The target was the molybdopterin synthase sulfur carrier subunit from Saprolegniaceae.

Target sequence: MVVVVKVLYFAAAREMVGRREESLELQPTNEDERVTTETLRRILCEKYPRAAQYLKDITIAINLEYVAEGDVREIAHGDEVALIPPISGG

Starting nanobody, numbered sequentially rather than by an antibody scheme: QVQLQESGGGLVQPGGSLRLSCAASGFTFKYDEYSWVRQAPGEGREWVSSILTHFGAPWYADSVKGRFTIARDNVKNTLYLLMDSLKSDDTAVYYCAKSDPYSGSVDYDYWGQGTQVTVSS

Predicted structure:
């Protein structure tokens, strides 16, 4: 099943990727696999290899809710996913 | 129809402090990010600080870290920039700015009129 999400980039993530947002198609490795935050990280790292070390562990929020560090969350078609770098003044 | 209006600028001595305000009106976005951008005479615009308001997540340019604080009062829909330990290179027009997160542009879509900050001995 194909899942399409809106990805929003903030702060240094925006600078490294060169855009504020994009629609991203998330295809799991196997059609039976669920689309998750791990699927998203893999696809982002493949699309932006120069940013991969930064993107692989970046804080993600789905529909305004932080995903806790280490959690794997299911992603649904039409979700909005925000990539939120560590705060700089913090 | 987003509208932004800055205030609080002025003339201050080095080492002084100012608090800038930005009154915001109009619609808000789900991922609502406000920014302060400054422009010194004869120079391009320089990003200063941003806040992603729902999360309270602030970011600062290296040149202002530890001296400036960005904050938002969600009840008043007002953005603040508290500036401490001001230096002459902080002299600039300070703009409050906002982007539509769904636009494809990296530019800011909405700007205030600016407020002048002058730091001189």

Every structure and binding outcome described here was predicted by computation, not measured.

The first step made the changes L52->G and H54->A in the binder's CDR2. L52 had rested on target F10 and I84, while H54 lay against target L64 and hydrogen-bonded to its backbone. The variant greatly underperformed the starting design in silico and could not be placed reliably on the target. Removing both side chains probably left a hydrophobic patch poorly covered.

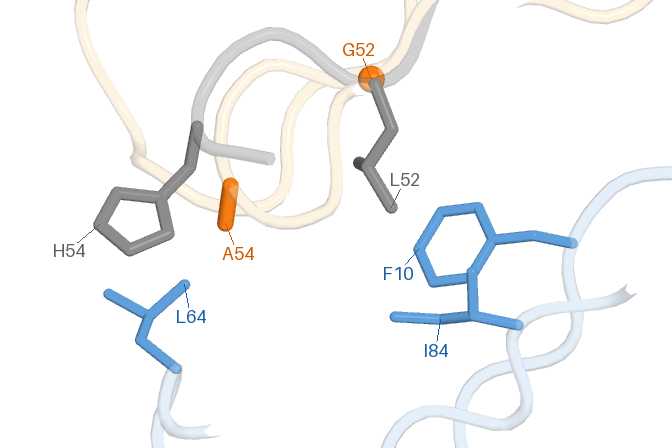
L52->G and H54->A overlaid on the earlier pose, with old side chains gray, new ones orange, and target F10, L64 and I84 blue. These views use one predicted model apiece and draw its polar contacts as dashes; the text follows the consensus of the predictions, so the two can differ.

The second step tried Y102->G and Y108->F in CDR3. Y102 had contacted target K6 and E80, hydrogen-bonding to the latter, whereas Y108 only grazed target R20. Predicted binding was about unchanged, and the starting design was kept. G102 merely brushed target E21, but binder K30 now packed against target E80, perhaps offsetting the loss of the ring.

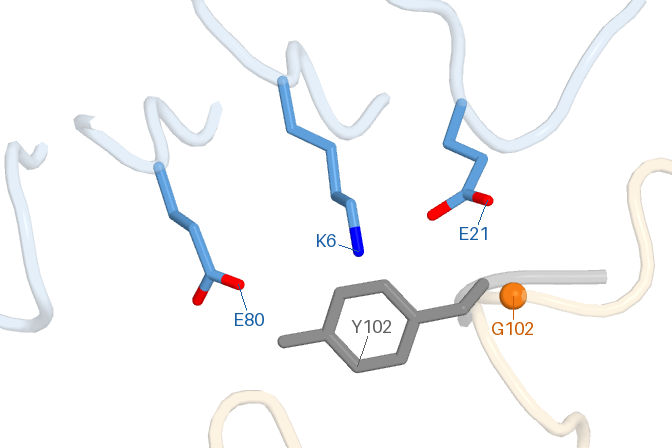
Y102->G beside target K6, E21 and E80.

Next came E33->L, P58->G and Y108->R. In CDR1, E33 had touched target F10 and formed a salt bridge with R14. P58 lay on target I87 and shared a backbone hydrogen bond with S88, and Y108 skimmed target R20. Together the changes were predicted to weaken binding sharply. No dependable complex emerged, plausibly because a charge pair was lost while glycine loosened CDR2.

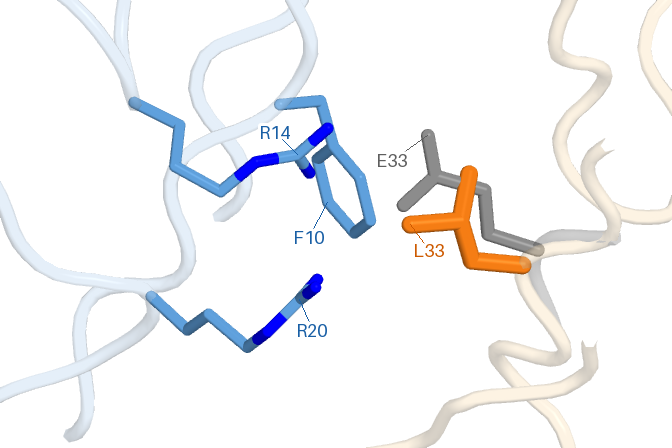
E33->L overlaid on the earlier pose, near target F10, R14 and R20.

The fourth step combined F55->M, P101->R and S103->K. The F55 ring had sat among target A61, L64, Y66 and I84. P101 and S103 lightly touched target R20 and E21, with P101 also reaching L8. In silico, this variant underperformed by a wide margin, and its position on the target was uncertain. Methionine may have fitted the patch less well than a flat ring, and target R20 may have repelled the added positive charges.

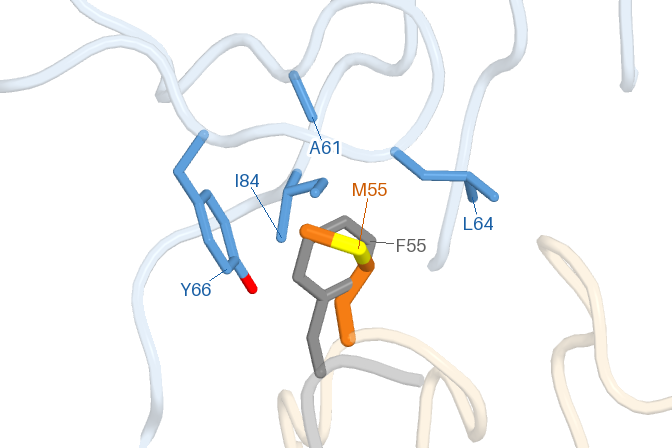
F55->M among target A61, L64, Y66 and I84.

The fifth step introduced P58->T, S103->G and V106->L. P58 had met target I87 and S88, S103 had grazed target R20 and E21, and V106 had leaned on target R19 while its backbone bonded to R20. The combination was predicted to strengthen binding and became the best design so far. L106 kept valine's contacts and extended to target R14 and G18. T58 retained the backbone bond but left target I87, and G103 remained marginal. Leucine's longer reach was a plausible source of the gain, although it was not tested alone.

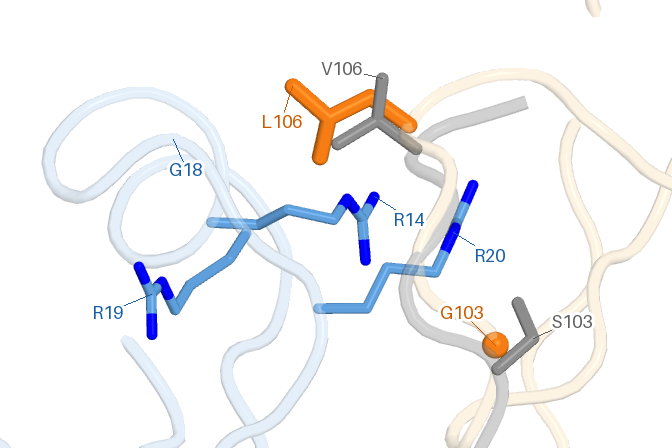
V106->L and S103->G with target R14, G18, R19 and R20.

On this new background, the sixth step made Y31->I, E33->F and H54->I. Y31 had covered target L8, F10, L64 and A82, and E33 had paired with target R14. Both Y31 and H54 hydrogen-bonded to the backbone of target L64. Predicted binding weakened greatly, leaving no trustworthy arrangement to inspect. None of the replacement side chains could supply those polar interactions, which suggested that hydrophobicity alone was insufficient here.

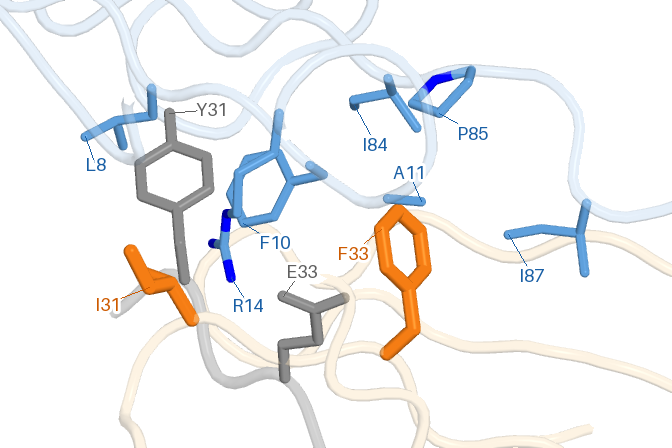
Y31->I and E33->F with target residues including L8, F10, R14 and I84.

The seventh step brought S99->Y, P101->V and Y108->P to CDR3. S99 had touched and hydrogen-bonded to target R20, which the other two only brushed. The variant performed about level with the best design so far in silico and was not adopted. Y99 lay against target R14 and hydrogen-bonded to it, while target R20 gained a backbone bond from binder D100 and a salt bridge from binder D109. V101 and P108 stayed peripheral. Lost packing by binder Y60 and Y102 may have cancelled the gains.

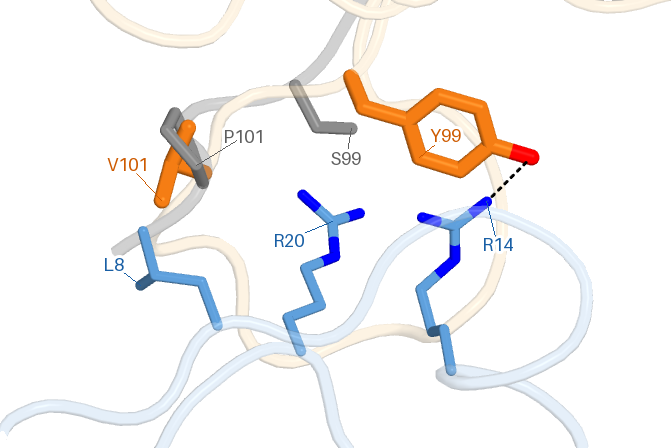
S99->Y and P101->V near target L8, R14 and R20.

E33->D, Y102->L and G103->H followed. E33 had paired with target R14, Y102 had engaged target K6, L8 and E80, and G103 had skimmed target R20 and E21. The result substantially underperformed in silico. D33 kept the salt bridge and touched target F10, H103 added little, and L102 only grazed target E21. Since removing the tyrosine had been tolerated in the second step, the contacts did not readily explain so large a decline.

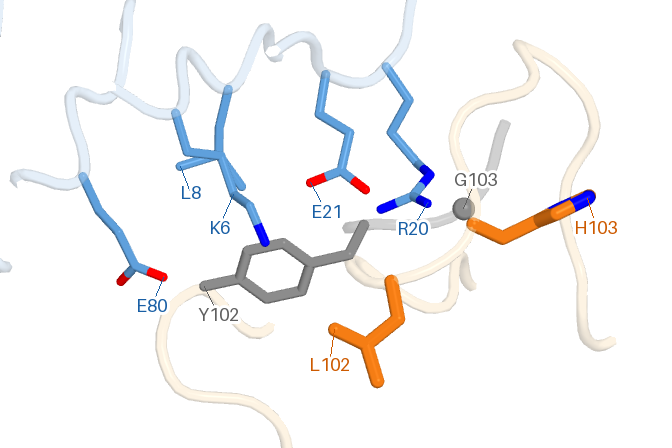
Y102->L and G103->H with target K6, L8, R20, E21 and E80.

The ninth step combined K30->V, Y102->K and L106->D. K30 had touched target L64 and formed a salt bridge with target E80, to which binder Y102 also hydrogen-bonded. L106 had lain along target R14, G18 and R19. A large weakening of binding was predicted, with no reliable binding geometry. Although the new charges looked complementary to nearby target residues, they probably could not replace the packing of leucine and tyrosine together with the original salt bridge.

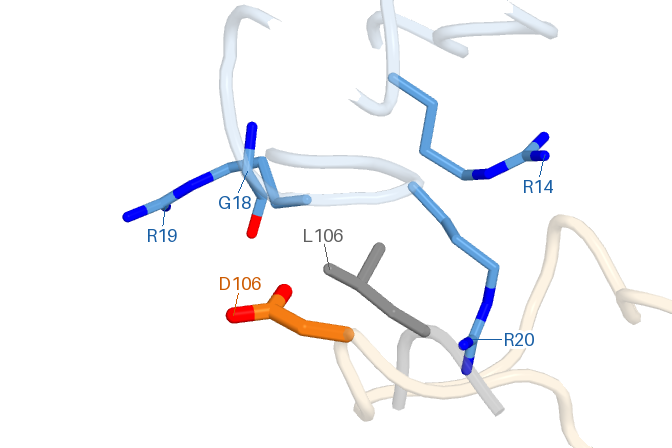
L106->D beside target R14, G18, R19 and R20.

The tenth step paired the reversion T58->P with P101->V. T58 had shared a backbone bond with target S88, and P101 had lightly touched target L8, R20 and E21. This pair underperformed the best design so far in silico. Yet P58 kept the bond and regained target I87, and V101 settled against target L8 and F10. The added contacts offered no explanation for the decline.

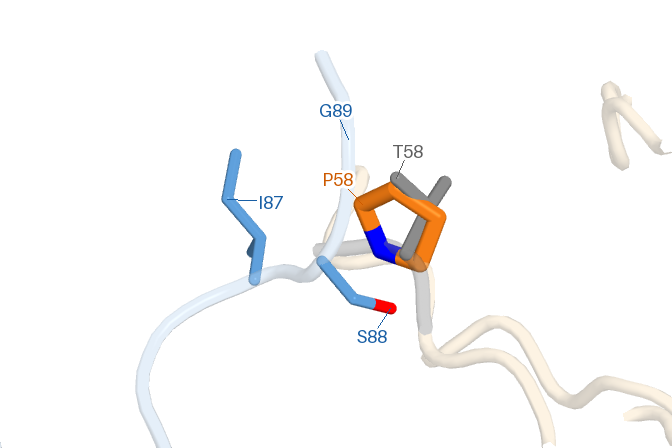
T58->P alongside target I87, S88 and G89.

In the eleventh step, E33->D and S99->G altered the binder's partners for target R14 and R20, respectively. The changes were predicted to weaken binding considerably. D33 now scarcely reached target F10 and R14, G99 made no lasting contact, and binder Y102 lost its hold on target L8 and E80. Shortening both arginine partners at once may have loosened the neighbouring interface as well.

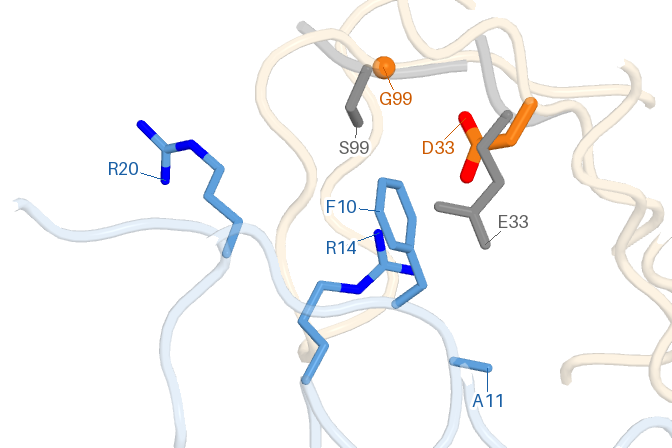
E33->D and S99->G with target F10, A11, R14 and R20.

The twelfth step tested H54->Y, T58->P and S99->D, replacing residues that had hydrogen-bonded to target L64, S88 and R20, respectively. In silico, the variant underperformed heavily. D99 formed salt bridges with target R14 and R20, but Y54 and P58 only packed, on target L64 and I87, and binder Y60 left target G89. The new charge pairs may not have repaid the lost hydrogen bonds and the cost of stripping water from aspartate, though no single change could be blamed.

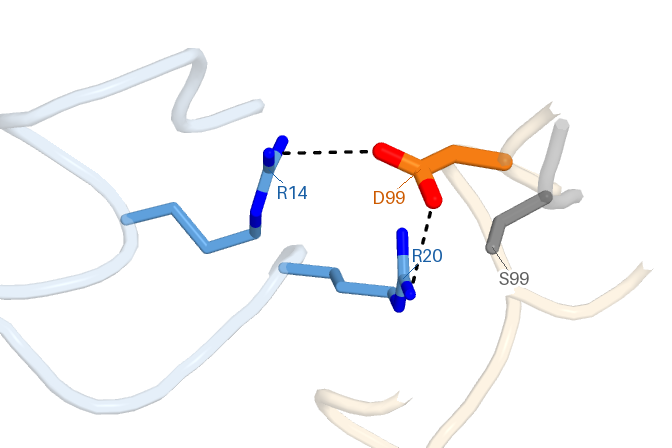
S99->D with target R14 and R20.

Then came Y31->F, W59->M and G103->R. Y31 had covered the patch around target F10 and bonded to the backbone of L64. W59 had spanned target A11, I84, P85 and I87, hydrogen-bonding to the backbone of P85 and P86, while G103 grazed target R20 and E21. Binding was predicted to be far weaker, and the partners could not be positioned with confidence. Losing the tyrosine hydroxyl and the broad indole was a likely cause, though an arginine near target R20 may have contributed.

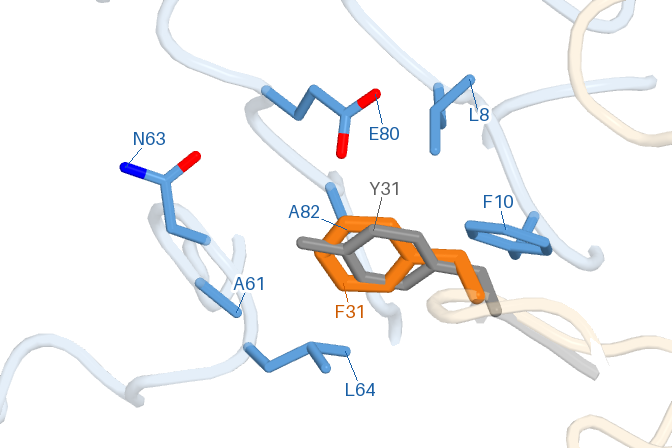
Y31->F among target residues including L8, F10, L64 and A82.

The fourteenth step joined T58->P to D107->E. The old residues had bonded through their backbones to target S88 and R20, respectively. Predicted binding hardly moved, so the design from the fifth step was retained. Both bonds survived, as main-chain interactions often can, and P58 regained target I87 while binder Y60 lost target G89. Proline at position 58 therefore did not appear to be consistently harmful.

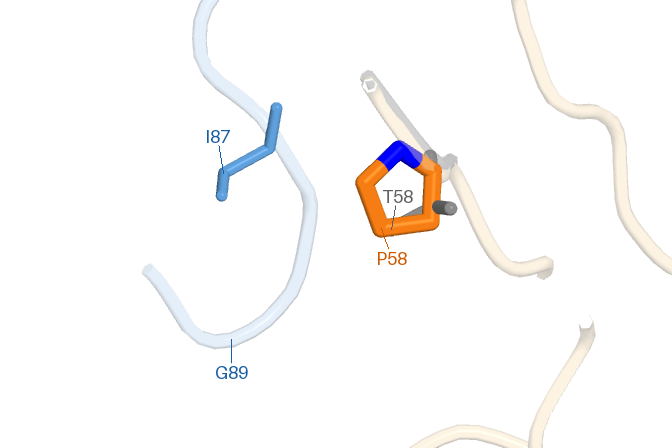
T58->P near target I87 and G89.

The fifteenth step made H54->Y and S99->Y. H54 had touched and hydrogen-bonded to target L64, and S99 had done likewise with target R20. The pair outperformed the best design so far in silico and was carried forward. Y54 rested on target L64 without the hydrogen bond, and Y99 lay against target R14 and R20. As in the seventh step, binder D100 and D109 engaged target R20. Meanwhile binder K30 lost its salt bridge, Y60 its contact with target G89, and L106 its backbone bond. An aromatic ring suits the flat, charged ends of arginines and may have helped organize this region, but the earlier neutral result with Y99 suggested that any benefit depended on the accompanying changes.

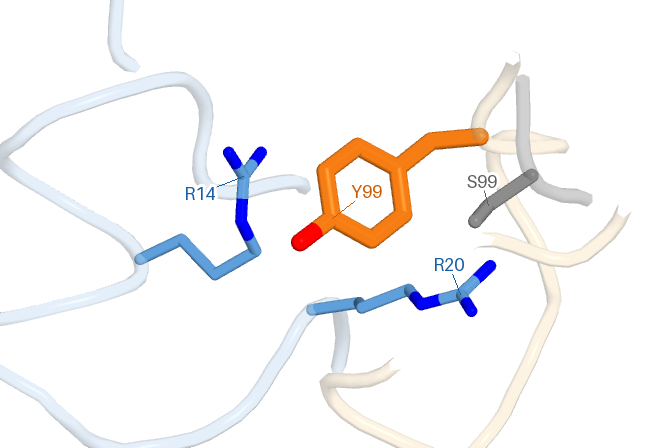
S99->Y with target R14 and R20.

The sixteenth step added T53->V, G104->E and S105->G. Neither T53 nor G104 had made a persistent target contact, while the S105 backbone bonded to target R20. These changes were predicted to strengthen binding and were kept. V53 still had no steady partner, but both E104 and G105 bonded to target R20 through their backbones. Binder Y31 gained a hydrogen bond to target E80, while binder Y31, Y102 and L106 lost packing on target A82, E80 and R19, respectively. Moving the glycine may have let CDR3 fit better around the arginine, perhaps helped by the added negative charge.

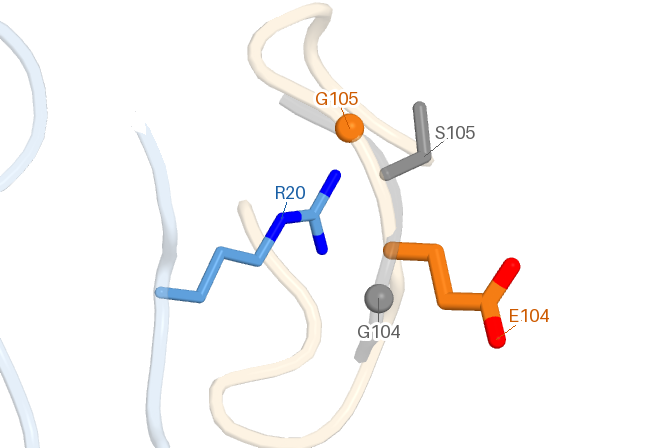
S105->G and G104->E beside target R20.

The best design overall carried T53->V, H54->Y, P58->T, S99->Y, S103->G, G104->E, S105->G and V106->L. It far outperformed the starting nanobody in silico, and its confidently modelled interface again showed the salt bridge between binder K30 and target E80.

Final sequence: QVQLQESGGGLVQPGGSLRLSCAASGFTFKYDEYSWVRQAPGEGREWVSSILVYFGATWYADSVKGRFTIARDNVKNTLYLLMDSLKSDDTAVYYCAKYDPYGEGLDYDYWGQGTQVTVSS

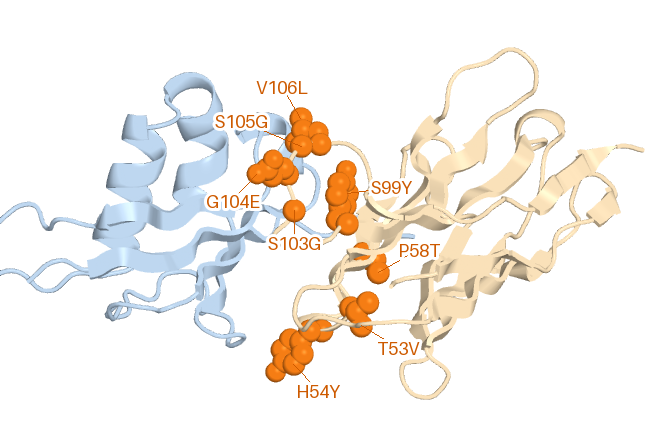
The whole final complex, with the target pale blue, the binder pale orange and side chains that differ from the start as orange spheres.

Taken together, the predictions favored a binder that covered the target's hydrophobic face, around F10, L64 and I84, with large side chains: Y31, L52, F55 and W59, joined by histidine or tyrosine at position 54. Binder K30 and E33 flanked this core, pairing with target E80 and R14, and the backbone at binder positions 58 and 60 held target S88. In CDR3, the favored arrangement set tyrosine at 99 and leucine at 106 against the target's arginine-rich surface, with backbone groups and binder D109 surrounding target R20.

Because changes always came in groups, the preference at any one position remained an inference. The predictions disfavored combinations that trimmed the hydrophobic core, removed the hydrogen-bonding rings of binder Y31 and W59, or replaced binder E33, even with aspartate. They also disfavored those that put positive charges at binder positions 101 to 103, or aspartate at 99 or 106, where packing against the target's arginines appeared more useful than simply matching their charge.